# Shaping a minibinder against a bacterial Rieske protein

The starting design is a 90-residue minibinder that rests its second and third helices, and the loop between them, against a bacterial Rieske (2Fe-2S) protein. Every structure and binding effect described here is computed, and none is measured.

Target sequence: MVSKGVDLGAVEAFADGAVQRVEAGGRGLVVVRHGDVFYVLRDICPHQGARLSDGQVTGQVAECGLGGEAVLERDGEILVCPWHGWQFDLCTGRSLVDGEKNRVRSYPVRIAAGRVLLELD

Starting binder: QHYLLKPDLDGKTSFSKKEREELKKLIREFFKEEEGLEDVPDEILDKMVSFIQSAHKVLKKKGYPPINFNSNSIIPVLQHLAGAYRDYIN

Predicted complex (target, then binder):
Amino acid sequence: MVSKGVDLGAVEAFADGAVQRVEAGGRGLVVVRHGDVFYVLRDICPHQGARLSDGQVTGQVAECGLGGEAVLERDGEILVCPWHGWQFDLCTGRSLVDGEKNRVRSYPVRIAAGRVLLELD
Amino acid sequence: QHYLLKPDLDGKTSFSKKEREELKKLIREFFKEEEGLEDVPDEILDKMVSFIQSAHKVLKKKGYPPINFNSNSIIPVLQHLAGAYRDYIN
Repeated sequence: MVSKGVDLGAVEAFADGAVQRVEAGGRGLVVVRHGDVFYVLRDICPHQGARLSDGQVTGQVAECGLGGEAVLERDGEILVCPWHGWQFDLCTGRSLVDGEKNRVRSYPVRIAAGRVLLELD
Repeated sequence: QHYLLKPDLDGKTSFSKKEREELKKLIREFFKEEEGLEDVPDEILDKMVSFIQSAHKVLKKKGYPPINFNSNSIIPVLQHLAGAYRDYIN
């Protein structure tokens, strides 16, 4: 099956660690790059409408058993909303807190011939 | 929201005795109100505060923002600690 793709630009247009707003398909989107992985969400926090592209990437801190040293999990897979600190899973668009009710539309992304291609709808 | 106290702990990797007690109070209140966990031993709360110190070191080393105790970013951390405690007592 062939899906329509929107060309967001060359891979090299997005620095490693980028959190960039783009306009595509009549909507504001946030593109996040972590290494060779790209994520695309609607650029709007469902809480109060902040631009997620003004936010920061992080991971999840966890421990190996109670009282252990912290380790970083899911490095580069969490986006923090700049207004009230809601955290969203970049893989799914779901908030880490109450994610069934608080989510942002996420879009499949593929790389072809050095281009970042977005599947809308 | 009484568990959203505003101690200025952002980015700190070493907490004073007063700051540790404020964090333990925050953890204790969240556990009671949101997780149904009461009577967590003080020594376990101390371990949880030490974890938060360790987390700030890890985040700082990575160049990531510290845990913001005055925002919703603290909630996943507290939920993680509640889960770790439940695993510990089971």

Binder helix 2 follows the target from V61 to L72, with F51 lying across V61, A62, E63 and A70. The binder's K62 and loop residue Y64 meet target D75. Helix 3 begins with backbone hydrogen bonds to target H84 and G85, then passes target L96 and V97 on its way to L66.

## 1. V58->M

What does a longer, flexible side chain do in helix 2?

Prediction: The modelled interface deteriorates. Valine sits against target A70 and L72. Methionine keeps these and reaches V61 and V71, but binder A55 loses its contact with target V61. The extra length may crowd an already snug fit.

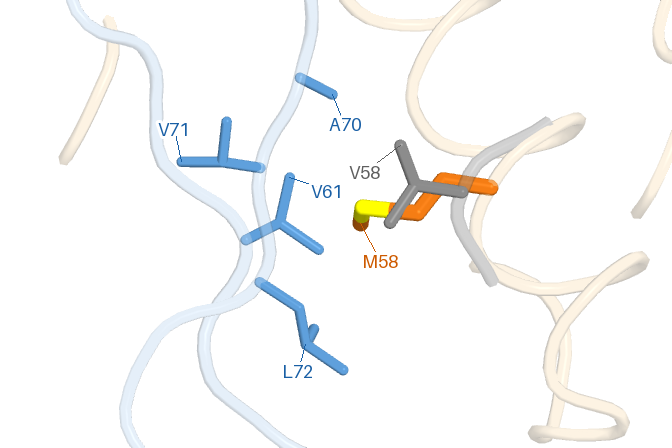
V58->M, with the old side chain gray, the new one orange, and target V61, A70, V71 and L72 blue. Each close-up shows one of several predicted models, with close polar atoms joined by dashes; the text follows the consensus of the predictions, so the two can differ.

## 2. A84->T

How does threonine compare with alanine in helix 3?

Prediction: Affinity is predicted to increase, and this candidate becomes the working design. Alanine only grazes target E63 and L66, whereas threonine rests against both and hydrogen-bonds to E63. Its hydroxyl and methyl groups seem to suit this partly polar, partly greasy patch, even though binder M48 loses touch with target L66.

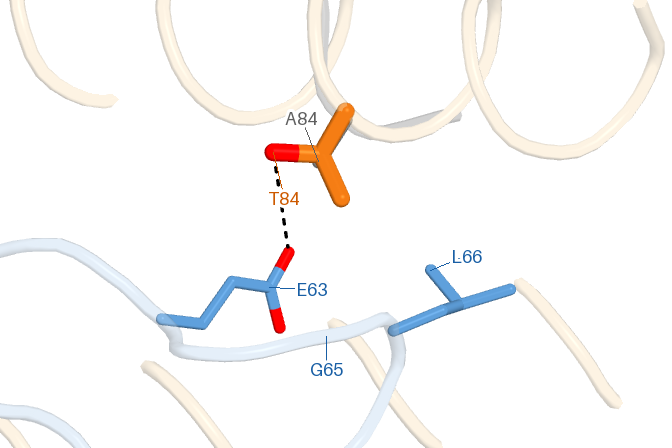
A84->T beside target E63, G65 and L66.

## 3. I44->V + V58->L + H80->K

What if two hydrophobic swaps in helix 2 accompany a lysine in helix 3?

Prediction: The set is predicted to destabilize the complex. V44 still meets target L66, and L58 adds target V71. K80 trades histidine's hydrogen bond to the target E63 backbone for contact with Q60 and a salt bridge to E73. Binder S73 also loses its side-chain bond to target G85. No single replacement can be blamed.

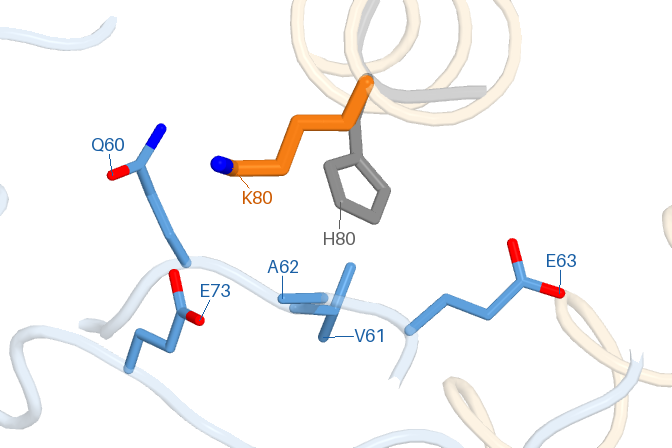
H80->K with target Q60, A62, E63 and E73.

## 4. N72->Y

Does an aromatic ring near the start of helix 3 matter?

Prediction: Computed affinity is about the same, so the working design keeps asparagine. Tyrosine preserves the backbone bond to target H84 and the contact with W86, but leans on H84 where asparagine's side chain made a hydrogen bond. The exchange appears roughly even.

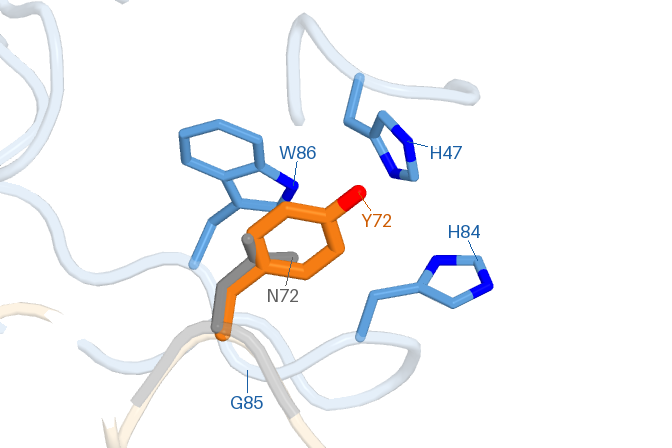
N72->Y near target H84, G85 and W86.

## 5. S54->R + Y64->F + P76->V

What follows when helix 2, the loop and helix 3 change together?

Prediction: Modelled affinity decreases. R54 gives up serine's hydrogen bonds to target E69 and A70 for a salt bridge to E63 and a bond to the G68 backbone. Lacking a hydroxyl, F64 loses the bond to target D75, and it also leaves V57. V76 keeps target L96 but not V97. The backbone pairing with target H84 and G85 disappears too, so several losses could contribute.

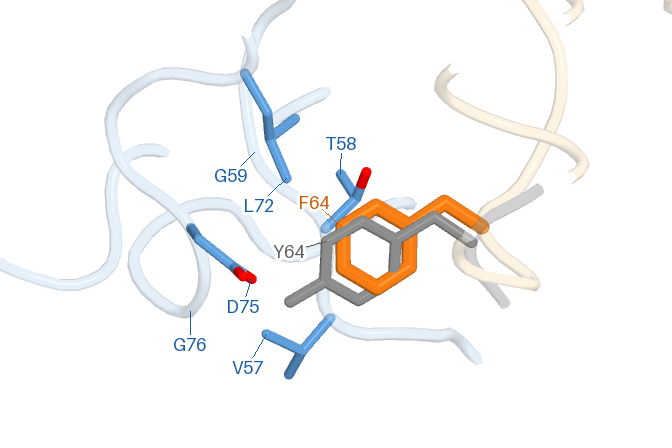
Y64->F among target V57, T58, L72 and D75.

## 6. V58->F

How does phenylalanine fare in this helix 2 position?

Prediction: It is predicted to destabilize the complex severely. The ring keeps target L72 but exchanges A70 for V71. As with methionine, excess bulk is a plausible cause, although this modest shift in contacts does not explain so large a drop.

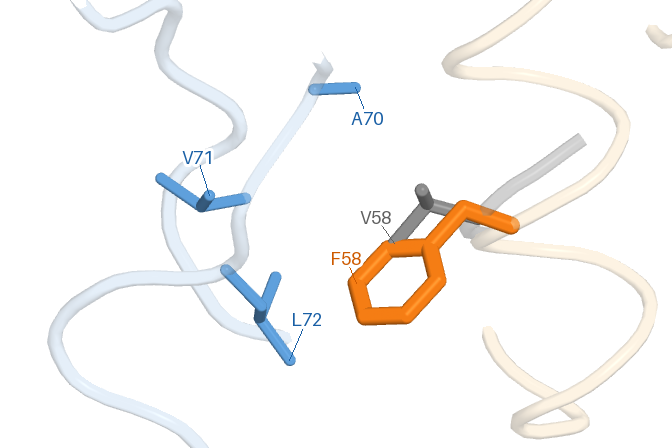
V58->F against target A70, V71 and L72.

## 7. A55->P + L81->E + Y88->F

What comes of proline in helix 2, with glutamate and phenylalanine in helix 3?

Prediction: The modelled interface deteriorates sharply, and the binder cannot be placed reliably. In the working design, A55 touches target V61, L81 skims target E63, and Y88 meets target L66. Proline could disrupt the helix and glutamate could repel E63, but both ideas rest on general chemistry alone.

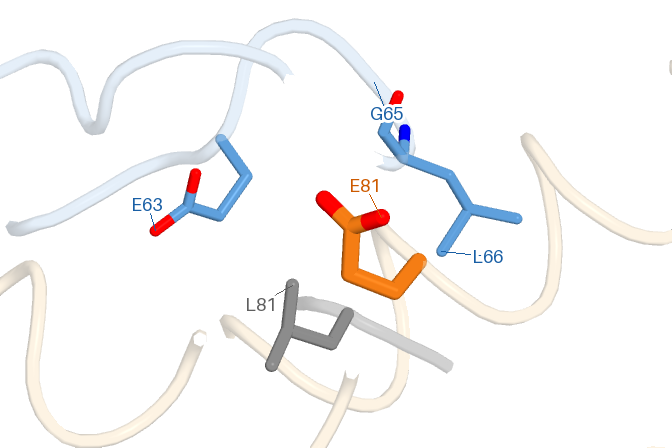
L81->E with target E63, G65 and L66.

## 8. P76->G

What happens when glycine replaces the proline early in helix 3?

Prediction: Affinity is expected to decrease. Proline lies against target L96 and V97, while glycine merely brushes V97. Binder N72 and S73 lose their backbone pairing with target H84 and G85, although binder S71 picks up H84. The same pairing vanishes in the candidate containing P76->V, suggesting that proline's rigid ring holds this segment in register.

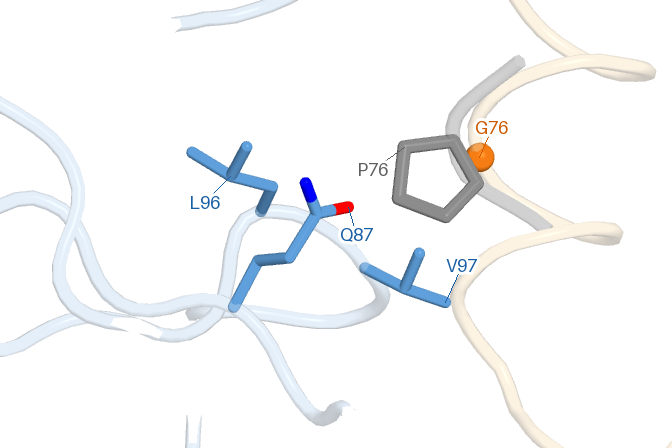
P76->G beside target Q87, L96 and V97.

## 9. A55->S

Does adding a hydroxyl to this small helix 2 residue make a difference?

Prediction: The complex's modelled stability is essentially unchanged, and alanine stays. Serine touches target V61 just as alanine does, and binder H80 gains contact with target E63. There seems to be room for the hydroxyl, but it finds no hydrogen-bond partner on the target.

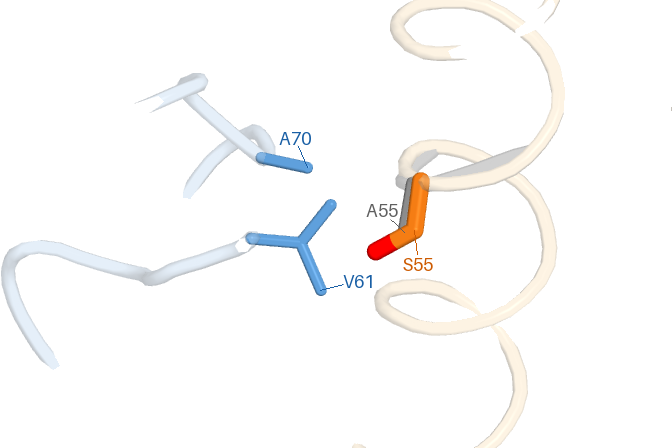
A55->S near target V61 and A70.

## 10. K62->W

How does tryptophan compare with lysine at the end of helix 2?

Prediction: This replacement is predicted to destabilize the complex. Lysine lies along target L72 and forms a salt bridge with D75. Tryptophan touches both residues but carries no charge, so the lost ion pair is the likely cost.

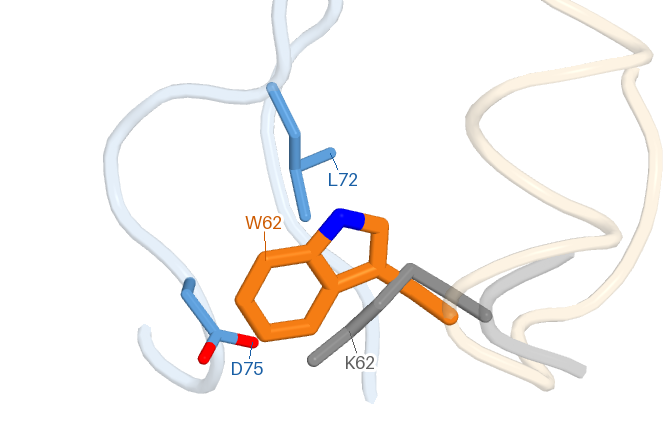
K62->W with target L72 and D75.

## 11. S73->N

What does an amide do in place of this helix 3 hydroxyl?

Prediction: The modelled interface deteriorates. Serine bonds to the target G85 backbone through both its own backbone and its side chain. Asparagine still touches G85 but loses those bonds, and its backbone bonds to target Q87 instead. The short hydroxyl probably fits this close approach better.

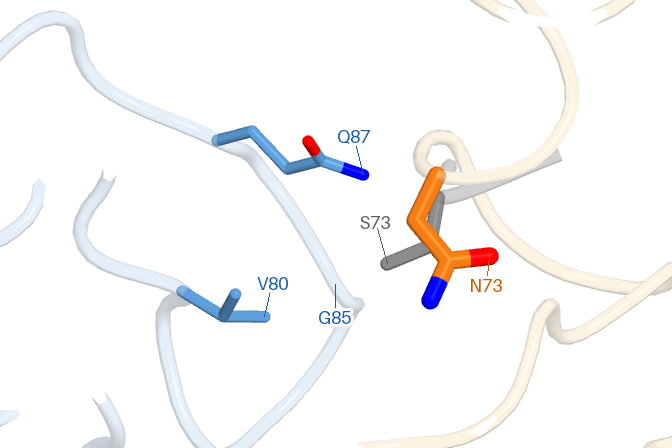
S73->N beside target V80, G85 and Q87.

## 12. D10->G + L26->M + N72->Y

What if tyrosine returns alongside replacements in an early loop and helix 1?

Prediction: The modelled interface improves, and all three replacements enter the working design. Y72 again rests on target H84 and W86 and keeps the backbone bond to H84. Binder positions 10 and 26 have no lasting contact with the target before or after. Since tyrosine alone makes little difference, the other replacements may act through the binder's fold or together with it, but the contacts do not explain the gain.

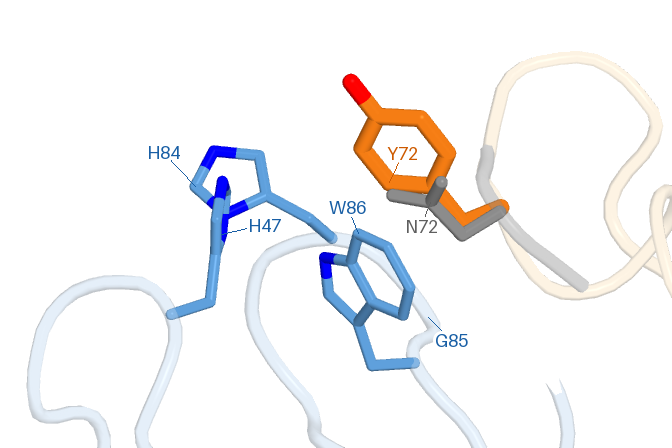
N72->Y with target H47, H84, G85 and W86.

## 13. L5->G + S73->N + H80->E

How does asparagine fare with a glycine near the N terminus and an acid in helix 3?

Prediction: Computed affinity decreases. Binder position 5 stays out of steady contact, and E80 preserves histidine's contacts with target A62 and E63. N73 keeps the backbone pairing with target G85 this time, but again lacks serine's side-chain bond. Binder Y64 also loses a bond to the target G76 backbone. Either loss could matter, as could placing an acid near target E63.

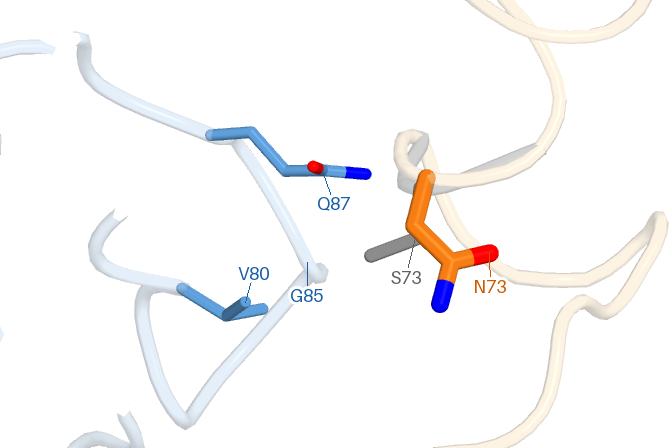
S73->N near target G85 and Q87.

## 14. F51->N + Y64->Q + Q79->F

What results when helix 2 and the loop each give up a ring and helix 3 gains one?

Prediction: The combination is predicted to destabilize the complex greatly, leaving no dependable binding geometry. It removes F51, which covers target V61 through E63 and A70, and Y64, which spans target V57, T58, L72 and D75. Binder Q79 only skirts target L96 and V97. Losing these broad aromatic surfaces is a reasonable explanation, though the effects cannot be separated.

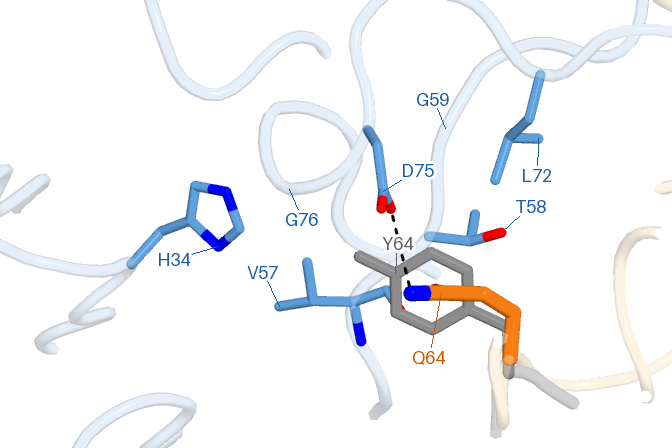
Y64->Q among target V57, T58, L72, D75 and G76.

## 15. S54->K + V58->F + I67->L

What do two larger helix 2 residues and a leucine in the loop bring?

Prediction: Modelled affinity decreases steeply. K54 bonds to the backbone of target G68 instead of A70, F58 adds target V71, and L67 loses isoleucine's faint contact with target V61. Elsewhere, the contact with target G67 and side-chain bonds to G76 and G85 disappear. V58->F is very costly alone in an earlier working design, making it the leading suspect.

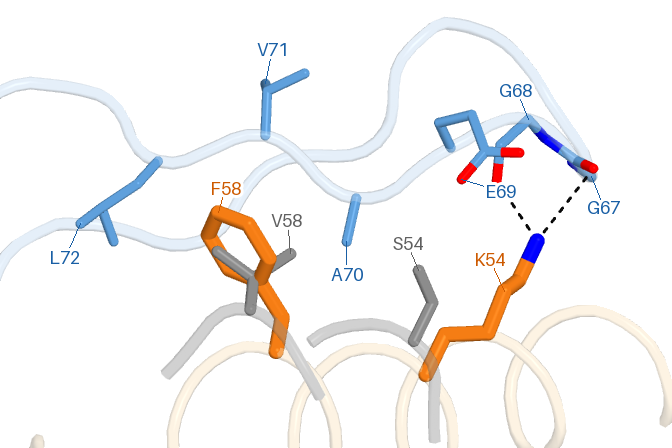
V58->F and S54->K beside target G68, A70, V71 and L72.

## 16. Y72->S + H80->K + T84->R

How does helix 3 respond to a serine and two basic residues?

Prediction: The modelled interface deteriorates markedly. S72 offers hydrogen bonds to target H84 and W86 in place of ring packing. K80 loses the bond to the target E63 backbone and hardly reaches V61 and A62. R84 bonds to that backbone but gives up threonine's contacts with target G65 and L66. The new polar bonds apparently cannot make up for the combined loss of close packing.

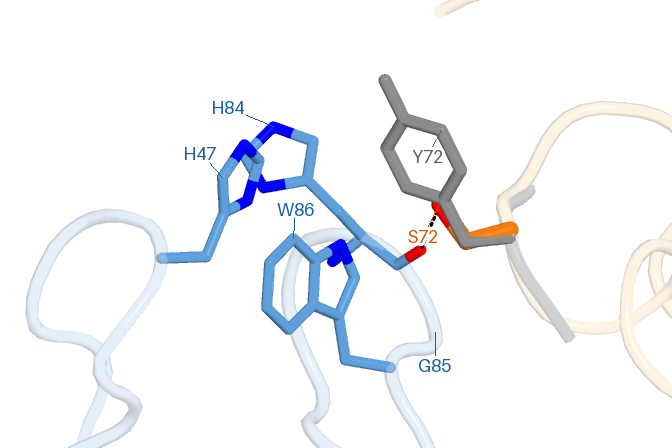
Y72->S near target H84, G85 and W86.

## The resulting design and what the target wants

The best design overall is candidate 12, which carries D10->G + L26->M + N72->Y + A84->T. Its interface is modelled with confidence, and its predicted affinity exceeds that of the starting design.

Final binder: QHYLLKPDLGGKTSFSKKEREELKKMIREFFKEEEGLEDVPDEILDKMVSFIQSAHKVLKKKGYPPINFNSYSIIPVLQHLAGTYRDYIN

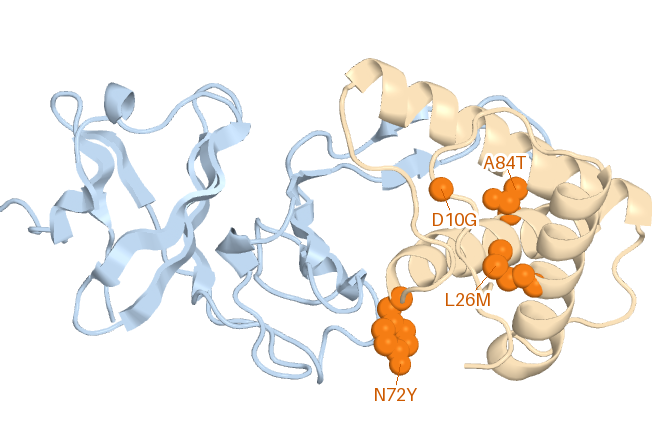
The final complex, with the target pale blue, the binder pale orange, and side chains that differ from the start as orange spheres.

Along binder helix 2, the predictions favor compact residues facing target V61, A70 and L72: valine at 58, and alanine or serine at 55. They also favor lysine at 62 to pair with target D75. The binder's F51 and Y64 appear to provide broad aromatic support, and S54 a short hydrogen bond, although these positions change only in combinations.

In helix 3, the predictions favor serine at 73 and proline at 76, which seem to secure the backbone pairing with target H84 and G85. Threonine at 84, against target E63 and L66, is the only replacement that improves the modelled interface by itself. Binder position 72 accepts asparagine or tyrosine, and histidine remains the safest choice at 80, on evidence from combinations alone.

The predictions argue against enlarging V58, removing the charge at 62, or replacing S73 or P76. More tentatively, they also discourage proline within helix 2, polar substitutes for F51 and Y64, and long charged side chains at 54, 80 or 84, even when these make a new salt bridge or hydrogen bond.